Q: What chemical problem does this site on small ribosomal subunit protein uS5, from unclassified Chlamydiota, pose?

A: Its strands and neighboring helix mix greasy side chains with charged and polar ones, so a binder has to cover the first kind while accommodating the second. The structures here are modeled, and every binding effect is a prediction drawn from them.

Q: The target sequence is: MKEKESSNKSEVQEKVLYVNRCAKVVKGGRRFSFSALVLVGDGKGGVGLGFAKANEVQDAIRKAVDEGRKKFYRFELFEHTIPHDTCAKHDGATVLIKSAPAGTGIIAGSHVRSLLEMTGVKDVVAKNLAGNNPGNQVRATLKALLKLQNRNHKLALRGQNGIIVSA

The starting binder, our first parent sequence, is: DSEFERQRKEAYQQMMEAAKKGDEQGVIKAFVKHLDENAVSPEQMEVYIEQLEKALDYYDKNQ

In silico complex, binder last:
């Protein structure tokens, strides 16, 4: 939740997925720290995922947001859905993302749905095929999204070759 | 403001209920839940963080 209020408020959204408090064993007892997992997204096919630790929860969240903004990935949507089905794994989690017709909405578990909402996609179905760790599910979902290939991009490359030859 | 005050009180009540039951994860989940459900300004975020810290302090002192 930074004051980084741009001239376009809907440009980048931030959402805290979870926070954990961690204990450190030190001389003299226990000390606490916090970890946070945060999503950032622009609603235009761009998303980032950040994870950070700090001694105070506010700092963990701020650092995680900064990481998500730096490690920001982009993929192309197809109208209001994705161009094709995709699947990926991360540390025991397996997520399948399927395109869906208009009006379906986003059908997914809470953390995966949060990531998909950040992308700006309107109609998809995500299935959790394996694993129950939310962080790994979100990471698997991001990997699956990064596999998307836009059909129009492929057609443009073929058309460019054809146009050049005929000229 | 009165809607934020109501939401803030609900969040704190949920955090303290978890703390009184010895449920550390419940305290933190209540905090995150209320961040997710509300449009939260930076000033409002600081209030929720102060409440989280108070609830965790209570939990730590009563283990």
């Amino acid at each position: 939740m930074k004051e980084k209020e741009s001239s376009n408020k809907s440009e980048v959204q931030e959402k805290v997925l979870y926070v954990n408090r961690c204990a450190k064993v030190v001389k003299g007892g226990r000390r606490f720290s916090f970890s946070a997992l945060v999503l950032v997204g622009d609603g235009k096919g761009g998303v980032g995922l950040g994870f950070a630790k700090a001694n105070e929860v506010q700092d963990a969240i701020r650092k995680a947001v900064d990481e998500g903004r730096k490690k920001f990935y982009r993929f192309e949507l197809f109208e209001h859905t994705i161009p094709h089905d995709t699947c990926a794994k991360h540390d025991g989690a397996t997520v399948l993302i399927k395109s869906a017709p208009a009006g379906t909405g986003i059908i997914a578990g809470s953390h995966v749905r949060s990531l998909l909402e950040m992308t700006g996609v309107k109609d998809v179905v995500a299935k959790n095929l394996a694993g129950n760790n939310p962080g790994n599910q979100v990471r698997a979902t991001l990997k699956a999204l990064l596999k998307l290939q836009n059909r129009n991009h492929k057609l443009a490359l073929r058309g460019q070759n054809g146009i050049i030859v005929s000229a | 403001d009165s809607e934020f005050e109501r939401q803030r009180k609900e969040a704190y009540q949920q955090m303290m209920e978890a703390a009184k039951k010895g449920d550390e994860q419940g305290v933190i989940k209540a905090f995150v839940k209320h961040l997710d459900e509300n449009a939260v300004s930076p000033e409002q975020m600081e209030v929720y963080i102060e409440q989280l810290e108070k609830a965790l302090d209570y939990y730590d002192k009563n283990q």

Binder E46, in helix 3, has no stable target contact. Is predicted binding gained or reduced with E to G at position 46?

A: Neither; it's about unchanged. Glycine makes no stable contact either, so the side chain seems dispensable.

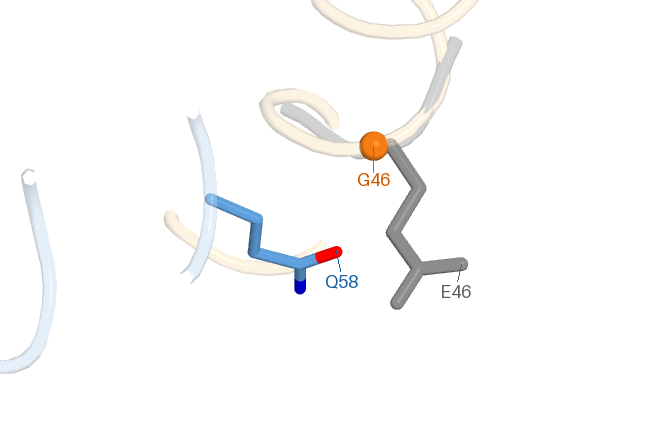
E to G at position 46 near target Q58, with the old side chain gray, the new one orange and the target blue. In every panel, a dashed line is a polar contact in that particular model; the description keeps to bonds found in a majority of the models.

Q: In binder helix 2, I28 rests against target V19 and R21, while L35 has no lasting contact. Are I to V at position 28 and L to M at position 35 likely to make the binder stickier?

A: No, likely far less sticky. V28 keeps only V19, while M35 reaches target V16 and I61. The shorter valine may fill its space poorly, but either mutation could be responsible.

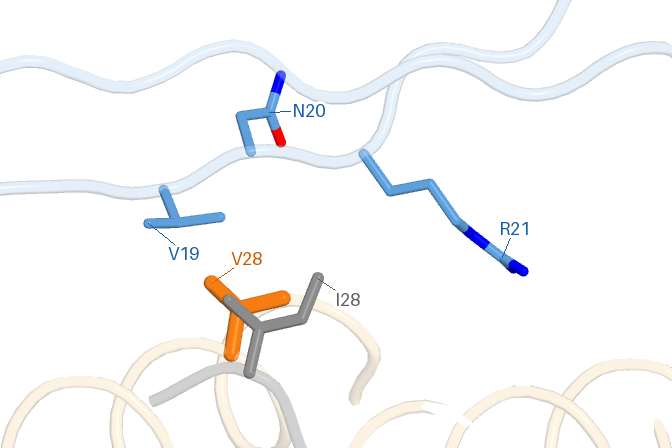
I to V at position 28, with target V19, N20 and R21.

Q: Back at the noncontacting E46, tag the prediction for E to Y at position 46: better, worse or tie.

A: Tie. Tyrosine only grazes target Q58, apparently too little to matter.

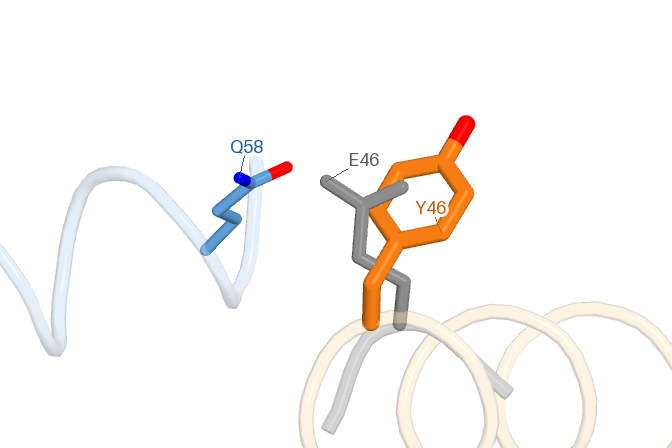
E to Y at position 46, with target Q58.

Q: In helix 3, I49 lies against target V57 and Q58, and L56 against target R21 and F34. Consider I to H at position 49 with L to K at position 56. Do they raise, lower or preserve predicted binding?

A: They lower it sharply, leaving no reliable bound arrangement. Both put polar groups into greasy contacts, and lysine might repel R21, though their effects can't be separated.

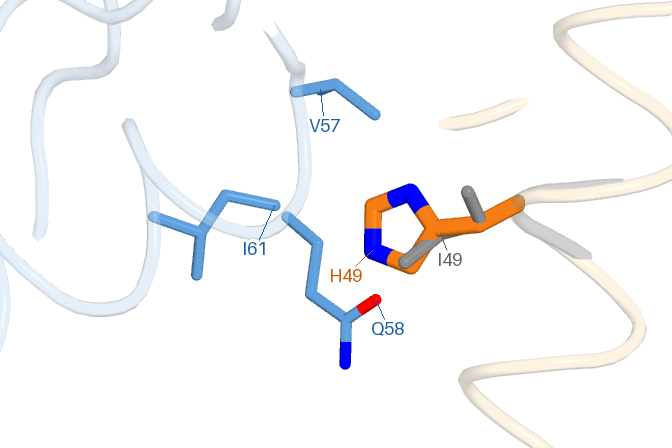
I to H at position 49, overlaid on the parent's pose, with target V57, Q58 and I61.

Q: Binder I28 touches target V19 and R21; D60 forms a salt bridge with R21 and leans on target F32. True or false: I to V at position 28 with D to E at position 60 is predicted to outperform the parent sequence.

A: False, it falls far short, and its placement is uncertain. Glutamate keeps the charge but may overreach. Both variants carrying V28 fare badly, though neither isolates it.

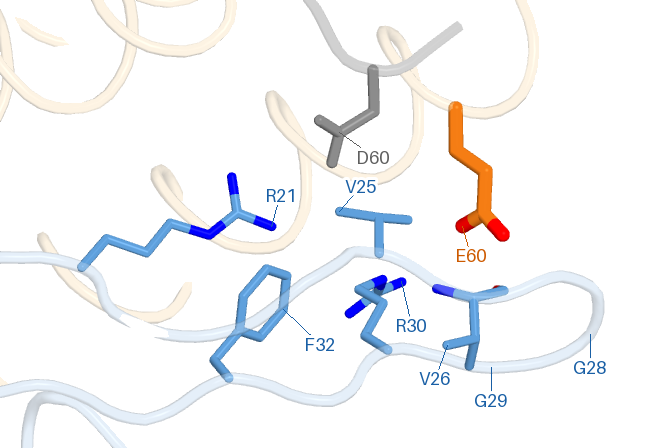
D to E at position 60, with nearby target residues including R21, R30 and F32.

Q: Binder L56 sits against target R21 and F34. Is predicted binding gained or reduced with L to M at position 56?

A: Greatly reduced, with no dependable pose. Methionine is also hydrophobic, which suggests that leucine's branched shape matters here.

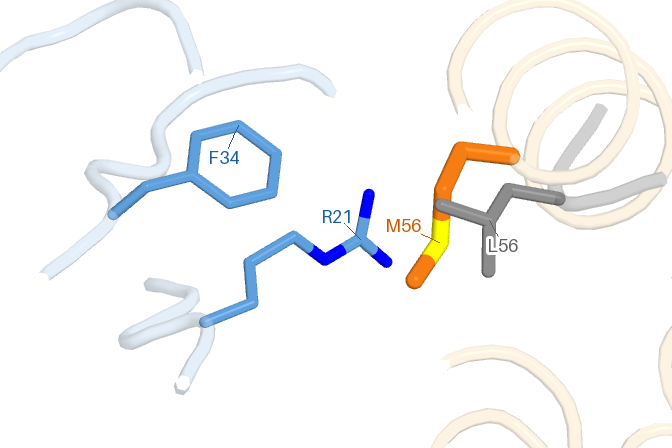
L to M at position 56, with target R21 and F34.

Q: Binder V32 nestles against target Y18 and V19. Is V to R at position 32 likely to make the binder stickier?

A: No, likely much less sticky, and the complex becomes uncertain. A long, charged side chain probably fits badly where a small, greasy one meets the strand.

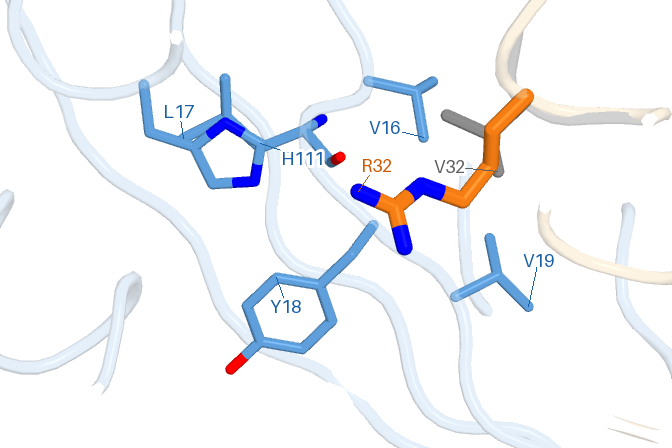
V to R at position 32, overlaid on the parent's pose, with target V16 through V19 and H111.

Q: Binder E24 forms a salt bridge with target R21, and L56 touches R21 and target F34. Tag the prediction for E to D at position 24 with L to Y at position 56: better, worse or tie.

A: Worse by far, with no trustworthy placement. Aspartate may not reach R21, and tyrosine may crowd leucine's space. Either could suffice.

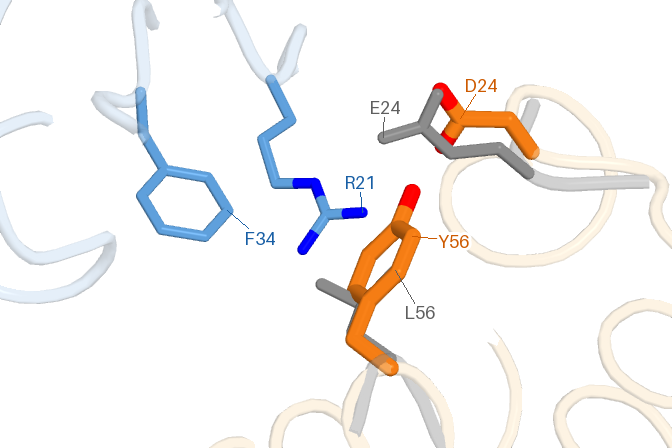
L to Y at position 56 and E to D at position 24, overlaid on the parent's pose, with target R21 and F34.

Q: Binder V32 contacts target Y18 and V19, and I49 contacts target V57 and Q58. Consider V to Q at position 32 with I to F at position 49. Do they raise, lower or preserve predicted binding?

A: They lower it steeply, and no clear pose emerges. Both changes add bulk, and glutamine adds polarity. These positions may prefer compact aliphatic residues, though the blame can't be divided.

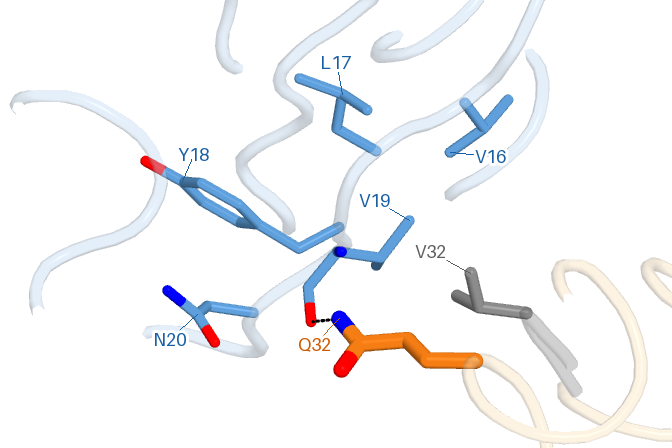
V to Q at position 32, with target V16 through N20.

Q: D36, in helix 2, lies against target K15 and forms a salt bridge with it. True or false: D to N at position 36 is predicted to outperform the parent sequence.

A: True, by a wide margin, and this becomes the parent sequence. N36 still touches K15 but trades the salt bridge for a hydrogen bond to the backbone of target V16, while binder V32 loses target Y18. Asparagine's amide can donate a hydrogen bond, which charged aspartate cannot, and gripping the backbone plausibly outweighs pairing with a flexible lysine.

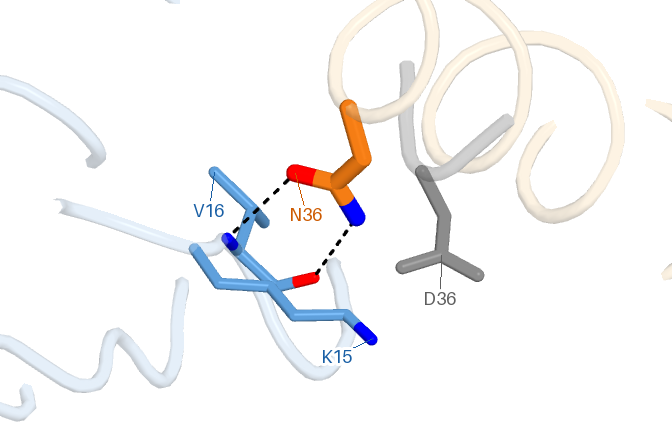
D to N at position 36, with target K15 and V16.

Q: L52, in helix 3, rests on target V57. Is predicted binding gained or reduced with L to K at position 52?

A: Heavily reduced. Lysine still touches V57, but binder L56 loses target F34 and binder D60 loses target F32. A charge in this greasy patch may shift the helix.

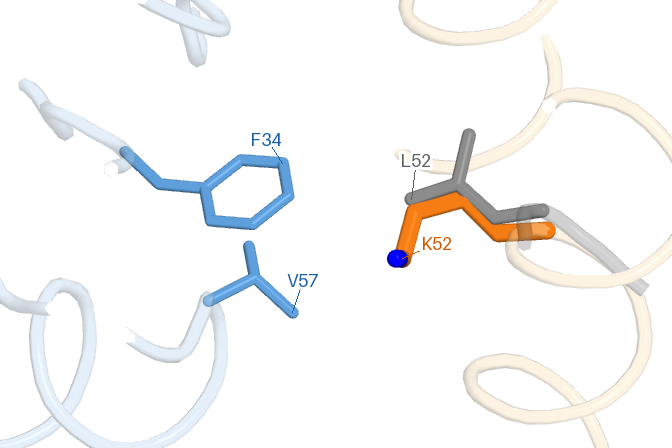
L to K at position 52, with target F34 and V57.

Q: Binder I28 meets target V19 and R21, and M45 meets target I61. Are I to L at position 28 and M to K at position 45 likely to make the binder stickier?

A: Yes, likely stickier, and both join N36 in the parent sequence. L28 lies against target V19 and N20, while K45 has no stable contact. Binder V32 regains target Y18, and binder E53 comes near the like-charged target E56. Leucine may seat better on the strand, but neither mutation is tested alone.

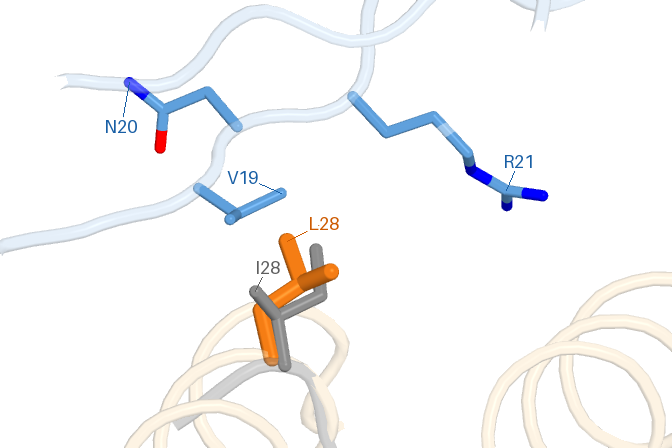
I to L at position 28, with target V19, N20 and R21.

Q: Binder Q25 hydrogen bonds to target N20, and E53 sits near target E56. Tag the prediction for Q to E at position 25 with E to K at position 53: better, worse or tie.

A: Tie, so the parent sequence stays. E25 loses the hydrogen bond, and K53 just brushes target E56 and Q58. Relieving repulsion may offset the lost bond, or neither may matter much.

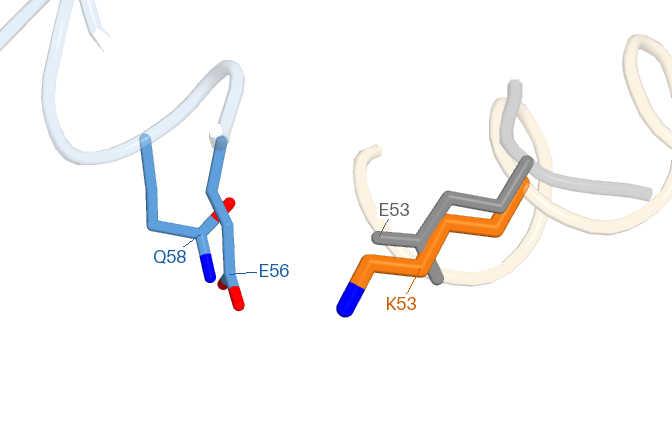
E to K at position 53, with target E56 and Q58.

Q: Binder F31 covers target V57 and I61, while N36 touches target K15 and bonds to the V16 backbone. Consider F to L at position 31 with N to V at position 36. Do they raise, lower or preserve predicted binding?

A: They lower it greatly, leaving the pose in doubt. Valine's side chain cannot hydrogen bond, and leucine offers less surface than phenylalanine; either might explain it.

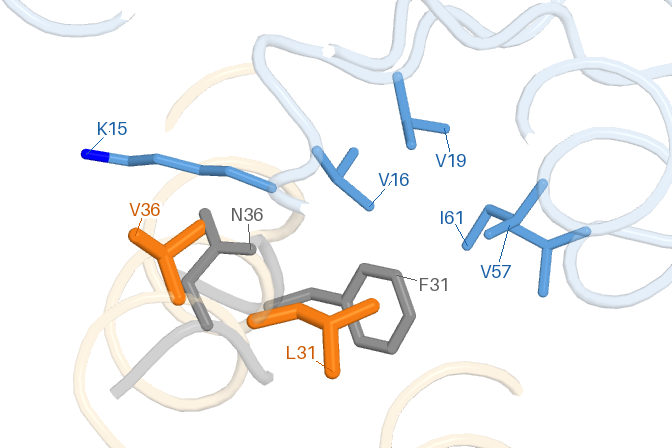
F to L at position 31 and N to V at position 36, overlaid on the parent's pose, with target K15, V16, V19, V57 and I61.

Q: Binder H34 has no lasting target contact. True or false: H to F at position 34 is predicted to outperform the parent sequence.

A: False, the two roughly tie. Phenylalanine also stays clear of the target, which probably explains it. Binder E53 is no longer close to target E56, with no evident benefit.

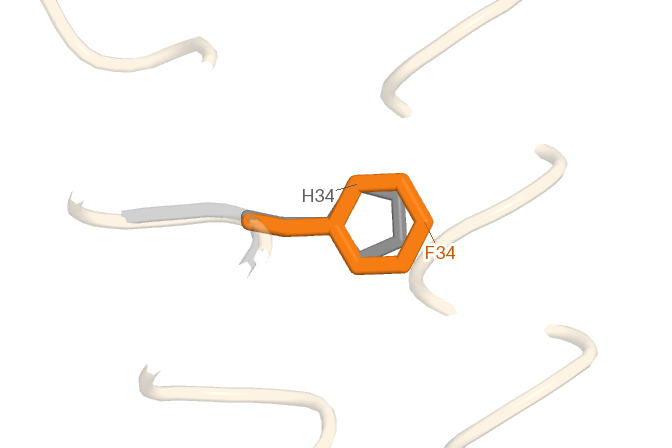
H to F at position 34, with no target residue near enough to draw.

Q: Binder L28 lies against target V19 and N20. Is predicted binding gained or reduced with L to R at position 28?

A: Reduced. Arginine touches N20 and hydrogen bonds to it and to the V19 backbone. Binder E53 parts from target E56, and binder D60 loses target F32. The new bonds apparently don't repay the lost hydrophobic contact with V19.

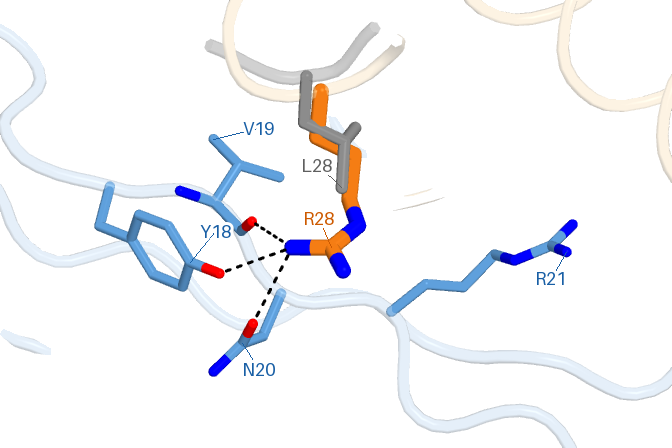
L to R at position 28, with target Y18 through R21.

Q: Which design comes out best overall?

A: The one with D to N at position 36, I to L at position 28 and M to K at position 45. It is predicted to bind far better than the start, with a confidently modeled interface.

Its sequence is: DSEFERQRKEAYQQMMEAAKKGDEQGVLKAFVKHLNENAVSPEQKEVYIEQLEKALDYYDKNQ

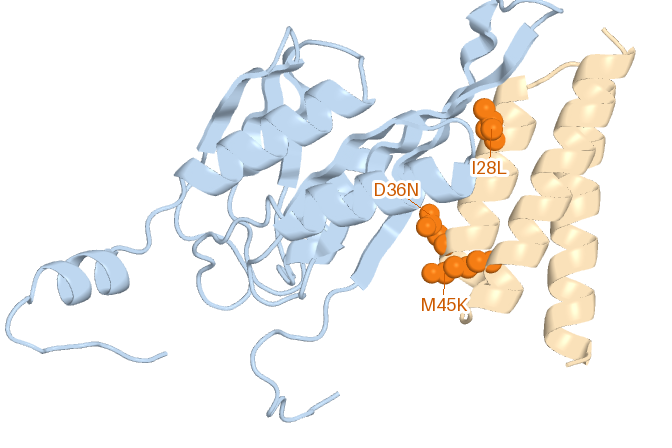
The final complex, target pale blue and binder pale orange, with side chains that differ from the start as orange spheres.

Q: What does this target want from a binder?

A: The predictions favor close-fitting hydrophobic side chains bordered by polar ones. On binder helix 2, L28 and V32 cover the target strand around V19, and F31 covers target V57 and I61. On helix 3, I49 and L52 meet target V57, while L56 meets target R21 and F34. At the borders, N36 bonds to the target V16 backbone, the clearest single gain, and the acidic E24 and D60 pair with target R21, though neither is tested alone.

Binder positions 34 and 46 tolerate the changes tried. The predictions argue against positive charges at binder positions 28, 32 and 52, and against replacing L56, even with methionine. With less certainty, they also discourage valine at 28 or 36 and rings at 49.